The target is UPF0235 protein F2940_03195 from an Actinomycetota bacterium.

Target sequence: MNDPHLWWEGTATGMNLFVRVVPGAKKSEIAAITAEYVRIRLHAQAVEGQANAELLRFIAQWCNVRKSAVSLVNGEHARLKKVAIDGLYCPPDTTMF

Starting antibody Fv, numbered sequentially along each chain: VH: EVKLVESGGGLVKPGGSLKLSCTASGITLRFHVLSWVRQIPEKRLEWVASILIDGKIYYPDSVKGRFTISRDNVRNILYLQMSSLRSEDTALYYCARLSNSAYWGQGTLVTVSS VL: DIVMTQAAFSNPVTLGTSASISCRSTKSLPKKPGAYNLYWYLQKPGQSPQLLIYQGSNRASGVPDRFSSSGSGTDFTLRISRVEAEDVGVYYCAQFGTPPGTFGGGTKLEIK

Structure prediction before any mutation:
Amino acid sequence: MNDPHLWWEGTATGMNLFVRVVPGAKKSEIAAITAEYVRIRLHAQAVEGQANAELLRFIAQWCNVRKSAVSLVNGEHARLKKVAIDGLYCPPDTTMF
Amino acid sequence: EVKLVESGGGLVKPGGSLKLSCTASGITLRFHVLSWVRQIPEKRLEWVASILIDGKIYYPDSVKGRFTISRDNVRNILYLQMSSLRSEDTALYYCARLSNSAYWGQGTLVTVSS
Amino acid sequence: DIVMTQAAFSNPVTLGTSASISCRSTKSLPKKPGAYNLYWYLQKPGQSPQLLIYQGSNRASGVPDRFSSSGSGTDFTLRISRVEAEDVGVYYCAQFGTPPGTFGGGTKLEIK
Repeated sequence: MNDPHLWWEGTATGMNLFVRVVPGAKKSEIAAITAEYVRIRLHAQAVEGQANAELLRFIAQWCNVRKSAVSLVNGEHARLKKVAIDGLYCPPDTTMF
Repeated sequence: EVKLVESGGGLVKPGGSLKLSCTASGITLRFHVLSWVRQIPEKRLEWVASILIDGKIYYPDSVKGRFTISRDNVRNILYLQMSSLRSEDTALYYCARLSNSAYWGQGTLVTVSS
Repeated sequence: DIVMTQAAFSNPVTLGTSASISCRSTKSLPKKPGAYNLYWYLQKPGQSPQLLIYQGSNRASGVPDRFSSSGSGTDFTLRISRVEAEDVGVYYCAQFGTPPGTFGGGTKLEIK
């Protein structure tokens, strides 16, 4: 039996990601994909606006979409964030194993 | 434009070792599930190894313990270290991203023969 | 292991007509959100395989809508409407939902 994917969901215009961020890293990278969220280390200081800007830039790079397609839906002040991606209807490489 | 280019194939005796490389451009390997797939000439495809985005690794029993997939995220290179090679490992080895927007290299031929 | 079974050859088809290629699995394929974990690849002569269908019925980028996939349980079909000369090759089904990932043996599409 396959578990449901909770770390992303489809929307009418694309998809949402559920992300837990860890700022202050040497480089931005995906650290883990769990059932409930993607953990992303960010090369940004632990300053809310800087971390959020780097998060959106990194997700755009990861998903190969324009930065304007990526936006923060909620969690601006929290480590667990909801990020919308317009025009992409499933995450890269989600269906294997 | 995405390009995957395999190298390192060749002729090797049973029990020998080879290390295959897959050089990638136009795609950042750490963002994707990457796989090795082999094809016995004019016959079926066989999945050989995958490395997931979070680093989790899978092999079929036929190669487990003998083959090791790894990736160098700095150089953007995927590897397959093969050891204890057998005649049934003779195949064309593809580096591939298999899902969504799939990309396959041209393959590198490994021949295991006495 | 989930064994994927295909006939080695399709019936030869006339250009412009429809073809169907069947694939059968030994167990129900695992579902990932919303779809069966079923893939279809085409290998044209002298080329590497290319993806046609992923996650059951989704067409890969650049694949025309005359390719479609259907089925349920353990029986799956790739349908090609209005077959063109460029469709000649070997069609593989595959699953990557349960390790080990497995491919069918391939079905060669031939034109009359």

Every structure and binding effect here is a computer prediction, not a measurement.

## VH Asp54 and VL Pro99

With glutamate in place of VH Asp54 and glycine in place of VL Pro99, the modelled interface deteriorates. In the parent sequence, the best design so far, the aspartate rests against target Ala32 and the proline against target Phe97. The variant has no reliable pose. Glycine may leave the aromatic ring short of a partner, but either edit could be responsible.

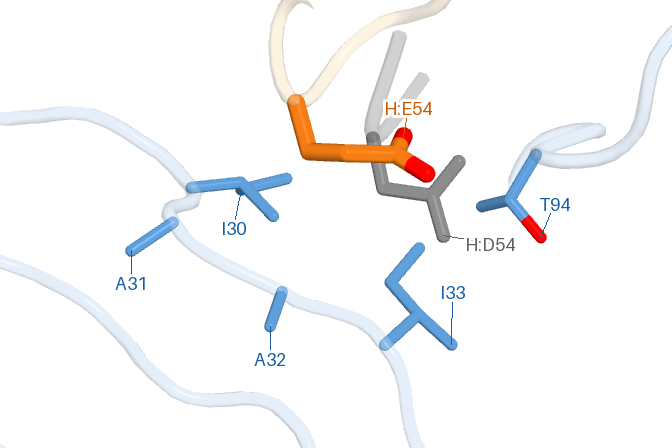
Glutamate in place of VH Asp54 near target Ile30, Ala31 and Ala32, with the old side chain gray, the new one orange and target residues blue. The close-ups each come from a single predicted structure, whose polar contacts are dashed; some don't hold up in repeat predictions, and the text doesn't count them.

## VH Ser99 and VL Gly101

Tyrosine in place of VH Ser99, with alanine in place of VL Gly101, is predicted to weaken binding. The serine donates or accepts a hydrogen bond at target Thr95, and the glycine grazes target Phe97. Both edits add bulk, so crowding is plausible, though the new pose is too uncertain to show it.

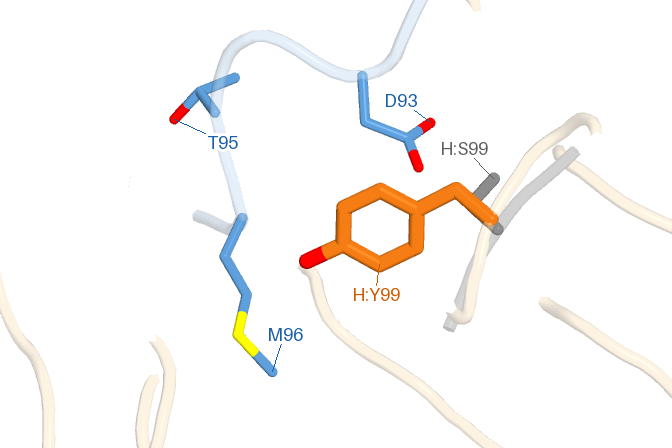
Tyrosine in place of VH Ser99, with target Asp93, Thr95 and Met96.

## VH Ser50 and VL Gly101

A variant with tryptophan in place of VH Ser50 and phenylalanine in place of VL Gly101 comes out behind in the prediction. Both original residues border target Phe97. No dependable pose emerges, perhaps because the large rings take up space that the target's own ring needs.

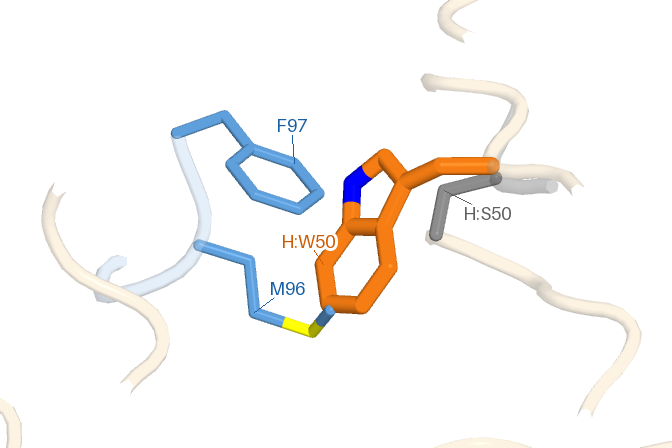
Tryptophan in place of VH Ser50, overlaid on the earlier pose, with target Met96 and Phe97.

## VL Pro33

Tyrosine in place of VL Pro33 is predicted to be harmless, with no clear gain. The proline lies against target His5 and Trp8. Another ring could suit these aromatic neighbours, but the tyrosine's contacts remain unresolved, and the parent sequence stays.

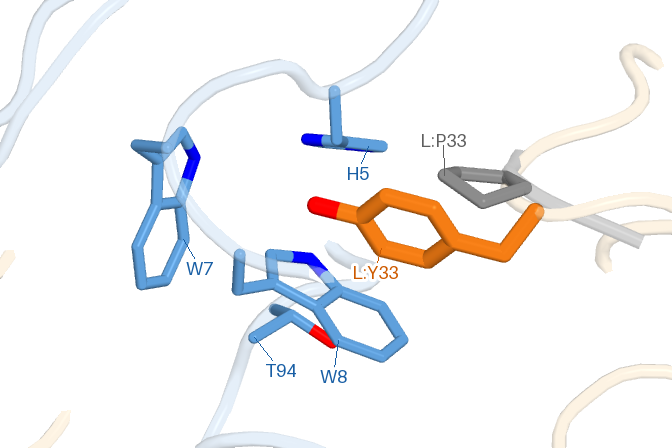
Tyrosine in place of VL Pro33, overlaid on the earlier pose, with target His5, Trp7, Trp8 and Thr94.

## VH Arg30

Glutamate in place of VH Arg30 leaves predicted binding about the same. The arginine hydrogen-bonds to the backbone of target Ser28. Tolerance of a charge reversal suggests that this bond contributes little, although the variant's pose is uncertain. Arginine is retained.

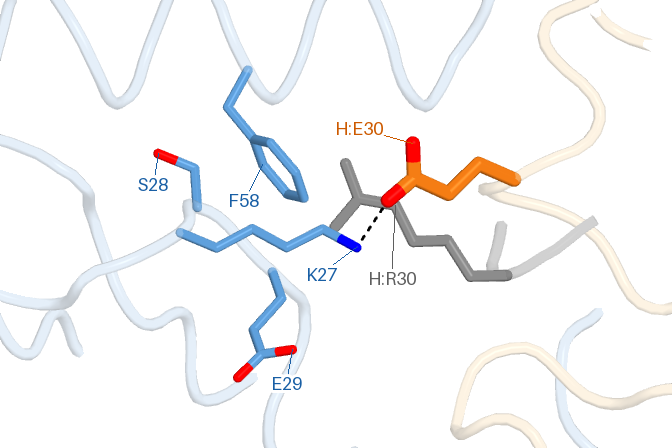
Glutamate in place of VH Arg30, with target Lys27, Ser28 and Glu29.

## VH Ile53, Tyr58 and Ser99

Together, leucine in place of VH Ile53, aspartate in place of VH Tyr58 and glycine in place of VH Ser99 are predicted to be harmful. The original residues meet target Ile30, Phe97 and Thr95, respectively. A charge beside the target's phenylalanine could be costly, but the variant cannot be placed reliably and the edits cannot be separated.

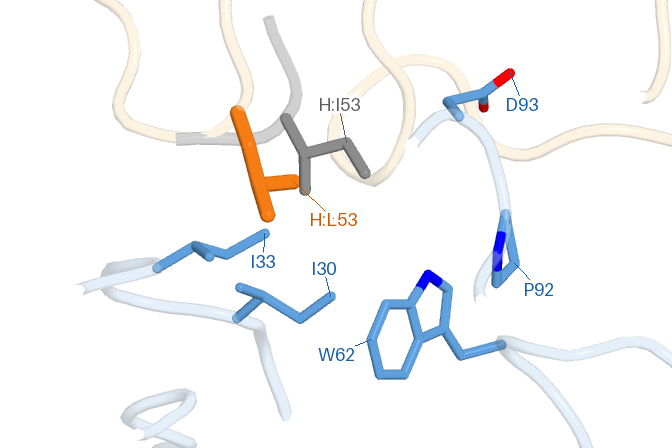
Leucine in place of VH Ile53, overlaid on the earlier pose, with target Ile30, Ile33 and Trp62.

## VH Ser99

With leucine in place of VH Ser99, the modelled interface improves. The hydrogen bond to target Thr95 gives way to packing against target Asp93 and Met96. Leucine's branched, nonpolar side chain probably suits the methionine better than a small hydroxyl does.

The pose also shifts. VH Thr28 gains a hydrogen bond to target Gln61, and VH His32 trades its bond to target Asp93 for packing and a backbone bond at target Trp62. VH Ser50 and VH Ile53 lose their packing with target Phe97 and Ile30. This variant becomes the parent sequence.

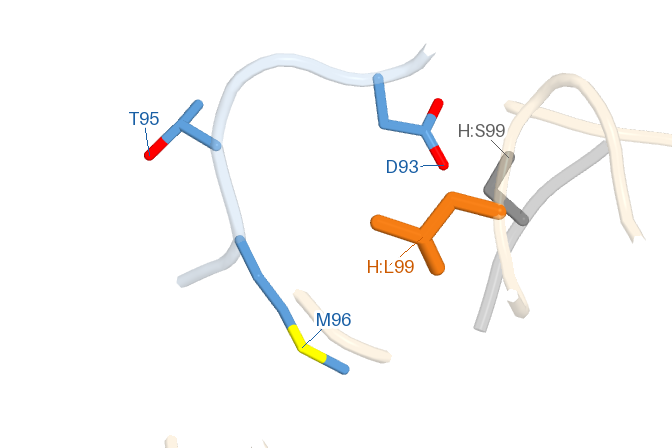
Leucine in place of VH Ser99, with target Asp93, Thr95 and Met96.

## VH Tyr58, VH Leu99 and VL Gly97

Glycine in place of VH Tyr58, phenylalanine in place of VH Leu99 and arginine in place of VL Gly97 are predicted to weaken binding greatly. The tyrosine lies against target Phe97, which the original glycine just brushes, while the leucine meets target Asp93 and Met96. With all these changed and no trustworthy pose, the cause is open.

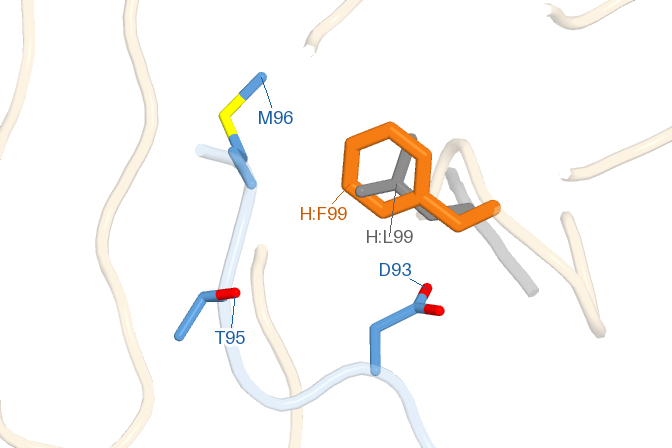
Phenylalanine in place of VH Leu99, with target Asp93, Thr95 and Met96.

## VH Tyr103 and VL Phe96

The pairing of phenylalanine in place of VH Tyr103 and isoleucine in place of VL Phe96 falls behind in the prediction. The tyrosine only skims target Asn64, whereas VL Phe96 presses on target Met96 and forms a backbone-to-backbone hydrogen bond with target Phe97. Losing that ring seems the likelier cause, but the pose is unresolved and neither edit is tested alone.

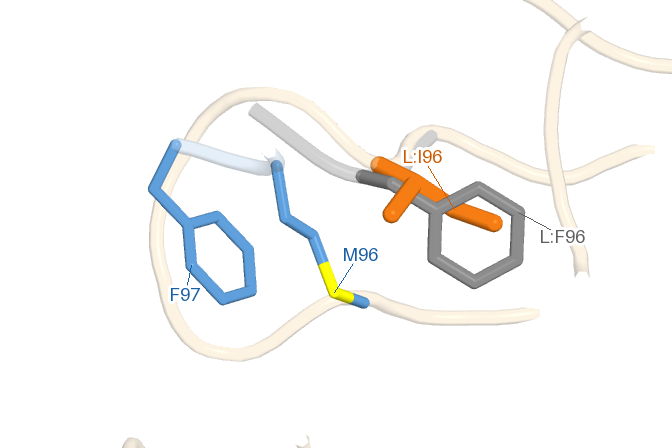
Isoleucine in place of VL Phe96, with target Met96 and Phe97.

## VH Tyr58

With only glycine in place of VH Tyr58, the modelled interface deteriorates sharply and no reliable pose remains. The tyrosine's packing against target Phe97 therefore looks important, though glycine may also loosen the backbone. This edit could by itself explain the large setback in the earlier variant containing it.

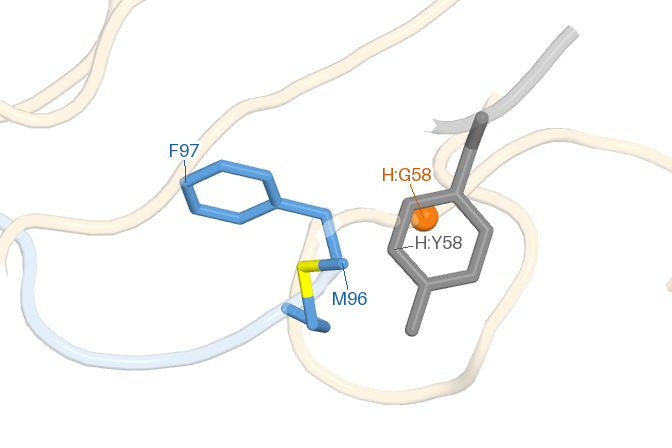
Glycine in place of VH Tyr58, with target Met96 and Phe97.

## VH Gly26, Leu98 and Leu99

Alanine in place of VH Gly26, isoleucine in place of VH Leu98 and phenylalanine in place of VH Leu99 are predicted to be very harmful. The first two positions lightly touch target Asn64 and Met96, respectively, and the third sits against target Asp93 and Met96. The new pose is uncertain. Every variant with a ring at VH position 99 fares worse, hinting at limited room, but each carries other edits.

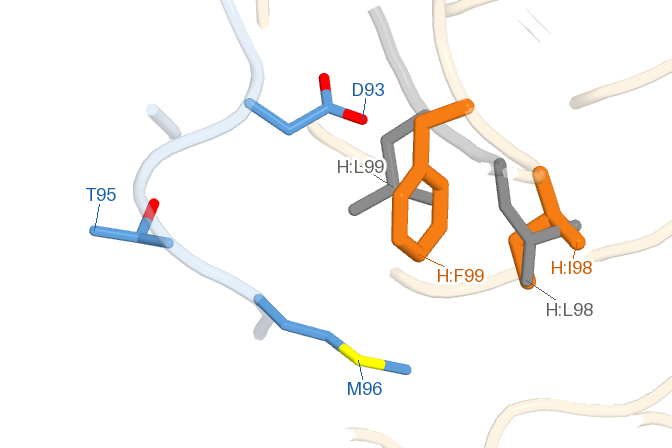
Phenylalanine in place of VH Leu99 and isoleucine in place of VH Leu98, with target Asp93, Thr95 and Met96.

## VL Gly97

Histidine in place of VL Gly97 comes out level in the prediction. Like the glycine, it only grazes target Phe97, so its ring apparently adds little. A new hydrogen bond from VH Tyr103 to target Asn64 brings no clear benefit, and the edit is not kept.

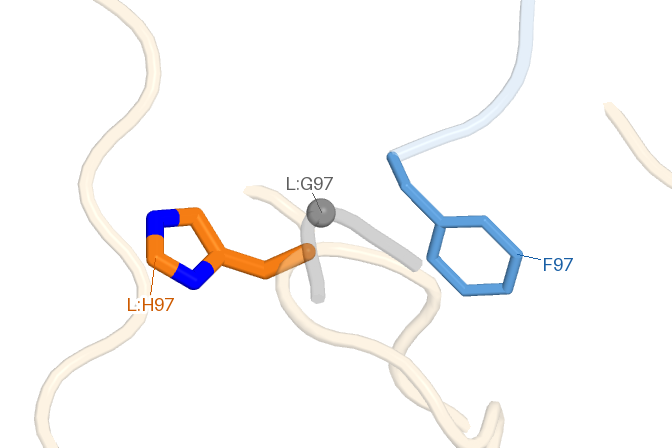
Histidine in place of VL Gly97, with target Phe97.

## VH Asp54, VH Asn100 and VL Pro33

Glutamate in place of VH Asp54, aspartate in place of VH Asn100 and tyrosine in place of VL Pro33 are predicted to strengthen binding. In the parent sequence, neither VH Asp54 nor VL Pro33 now has a steady target contact. The glutamate lightly reaches target Ile30, Ala31 and Ala32, and the tyrosine settles against target Trp8, Thr94 and Thr95. VH Asn100 packs against target Cys90 and Asp93 and hydrogen-bonds to the latter; its replacement brings a negative charge near that aspartate, which is normally unfavorable.

As the pose shifts, VH Leu52 meets target Met96, and VL Lys32 meets target Thr95 and bonds to the backbone of target Phe97. Hydrogen bonds from VH Thr28, Arg30 and His32 to target Gln61, Ser28 and Trp62 disappear. The tyrosine's broad surface may help, but it was neutral alone in the starting design, so credit belongs to the combination. All three edits carry forward.

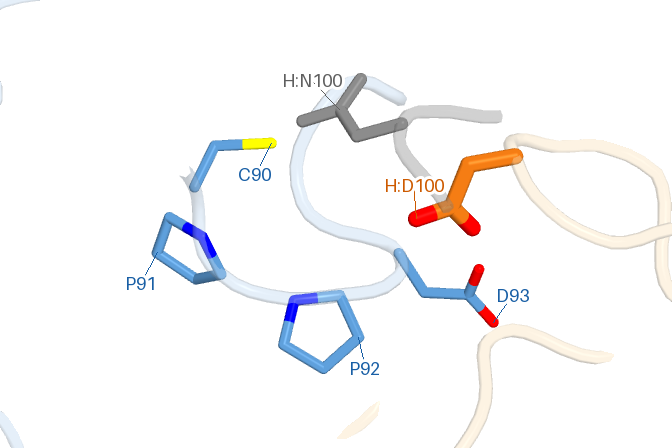
Aspartate in place of VH Asn100, with target Cys90, Pro91, Pro92 and Asp93.

## VL Gly101

Glutamate in place of VL Gly101 lands far behind in the prediction. The glycine sits at the edge of target Phe97, and the variant has no dependable pose. Alanine and phenylalanine here also appeared in weaker predictions, albeit with other edits, suggesting little room for any side chain.

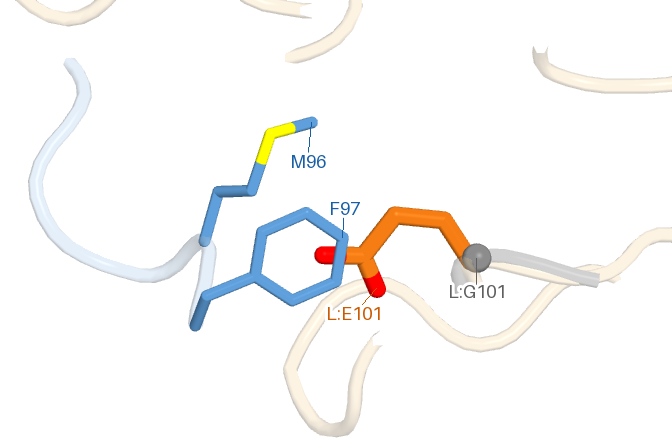
Glutamate in place of VL Gly101, overlaid on the earlier pose, with target Met96 and Phe97.

## VH His32 and VL Pro99

With isoleucine in place of VH His32 and valine in place of VL Pro99, the modelled interface improves greatly. The isoleucine brushes target Asp93 as the histidine did, and valine preserves proline's nonpolar contact with target Phe97. Elsewhere, VH Arg30 regains its bond to the backbone of target Ser28, and the VL Tyr33 backbone bonds to target Asp3. These modest changes do not explain so large a gain. The pair enters the parent sequence.

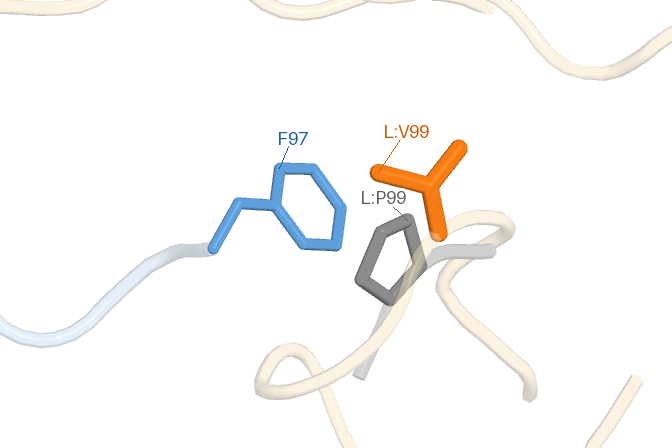
Valine in place of VL Pro99, with target Phe97.

## VH Ser35, VH Leu52 and VL Pro30

Alanine in place of VH Ser35, isoleucine in place of VH Leu52 and tyrosine in place of VL Pro30 are predicted to weaken binding severely. The serine skims target Met96, the leucine rests on it, and the proline has no steady target contact. Altered branching beside the methionine or a reshaped VL loop could be responsible; the uncertain pose cannot distinguish them.

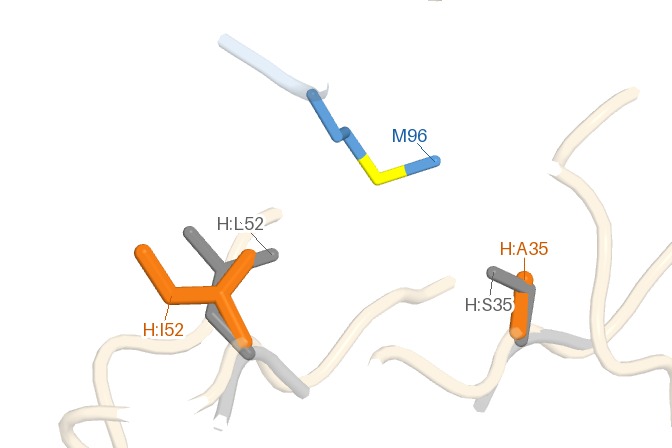
Isoleucine in place of VH Leu52 and alanine in place of VH Ser35, overlaid on the earlier pose, with target Met96.

## VH Val33 and Ala102

Alanine in place of VH Val33 and serine in place of VH Ala102 make little predicted difference. The new alanine keeps the backbone hydrogen bond and packing with target Asp93 but loses target Met96. New packing of VH Ile32 and Arg97 against target Asp93 may compensate. VH position 102 has no steady target contact either way, and the parent sequence is unchanged.

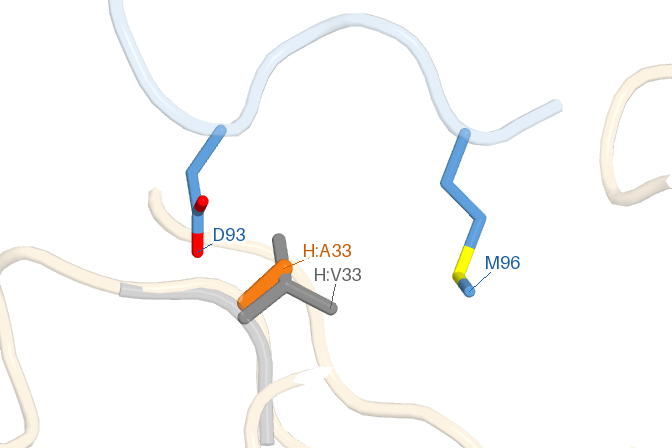
Alanine in place of VH Val33, with target Asp93 and Met96.

## What the predictions favor

The best design carries VH Ile32, Glu54, Leu99 and Asp100 with VL Tyr33 and Val99. It has a confidently modelled interface and comes out far ahead of the start in the prediction.

Final sequence: VH: EVKLVESGGGLVKPGGSLKLSCTASGITLRFIVLSWVRQIPEKRLEWVASILIEGKIYYPDSVKGRFTISRDNVRNILYLQMSSLRSEDTALYYCARLLDSAYWGQGTLVTVSS VL: DIVMTQAAFSNPVTLGTSASISCRSTKSLPKKYGAYNLYWYLQKPGQSPQLLIYQGSNRASGVPDRFSSSGSGTDFTLRISRVEAEDVGVYYCAQFGTVPGTFGGGTKLEIK

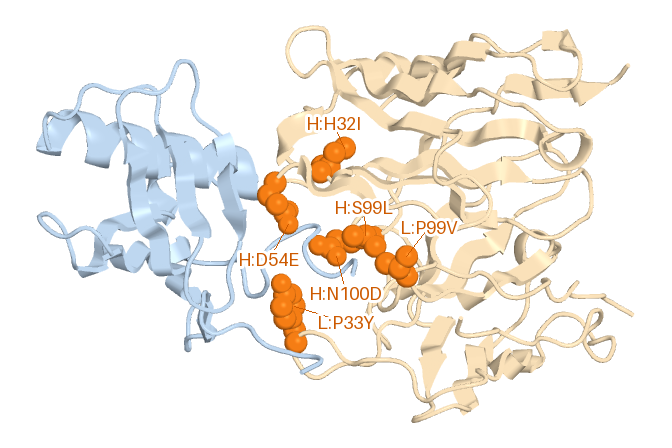
The final complex, with the target pale blue, the binder pale orange and side chains that differ from the start as orange spheres.

The predictions favor a close fit around the target's tail, Asp93 to Phe97. Target Met96 suits nonpolar neighbours: VH Leu99, the one gain traced to a single edit, along with VH Leu52 and VL Phe96. Target Phe97 is met by the rings of VH Tyr58 and Trp47 and the compact VL Val99.

Polar partners complete the tail's contacts. VH Arg97 forms a salt bridge with target Asp93, the VH Val33 backbone bonds to the same residue, and VL Asn37 and Tyr39 hydrogen-bond to target Thr95. Aromatic side chains cover the flanks, with VH Phe31 against target Phe58, Gln61 and Trp62, and VL Tyr33 spanning target His5, Trp8, Cys90 and Pro91 while bonding to target Thr94.

The predictions most clearly disfavor stripping the ring from VH Tyr58 or putting glutamate at VL position 101, where glycine appears safest. Large rings at VH positions 50 and 99 and loss of the VL Phe96 ring are also suspect, though seen only in combinations. VH Asp100 is no evidence that like charges help, since it arrived alongside other edits.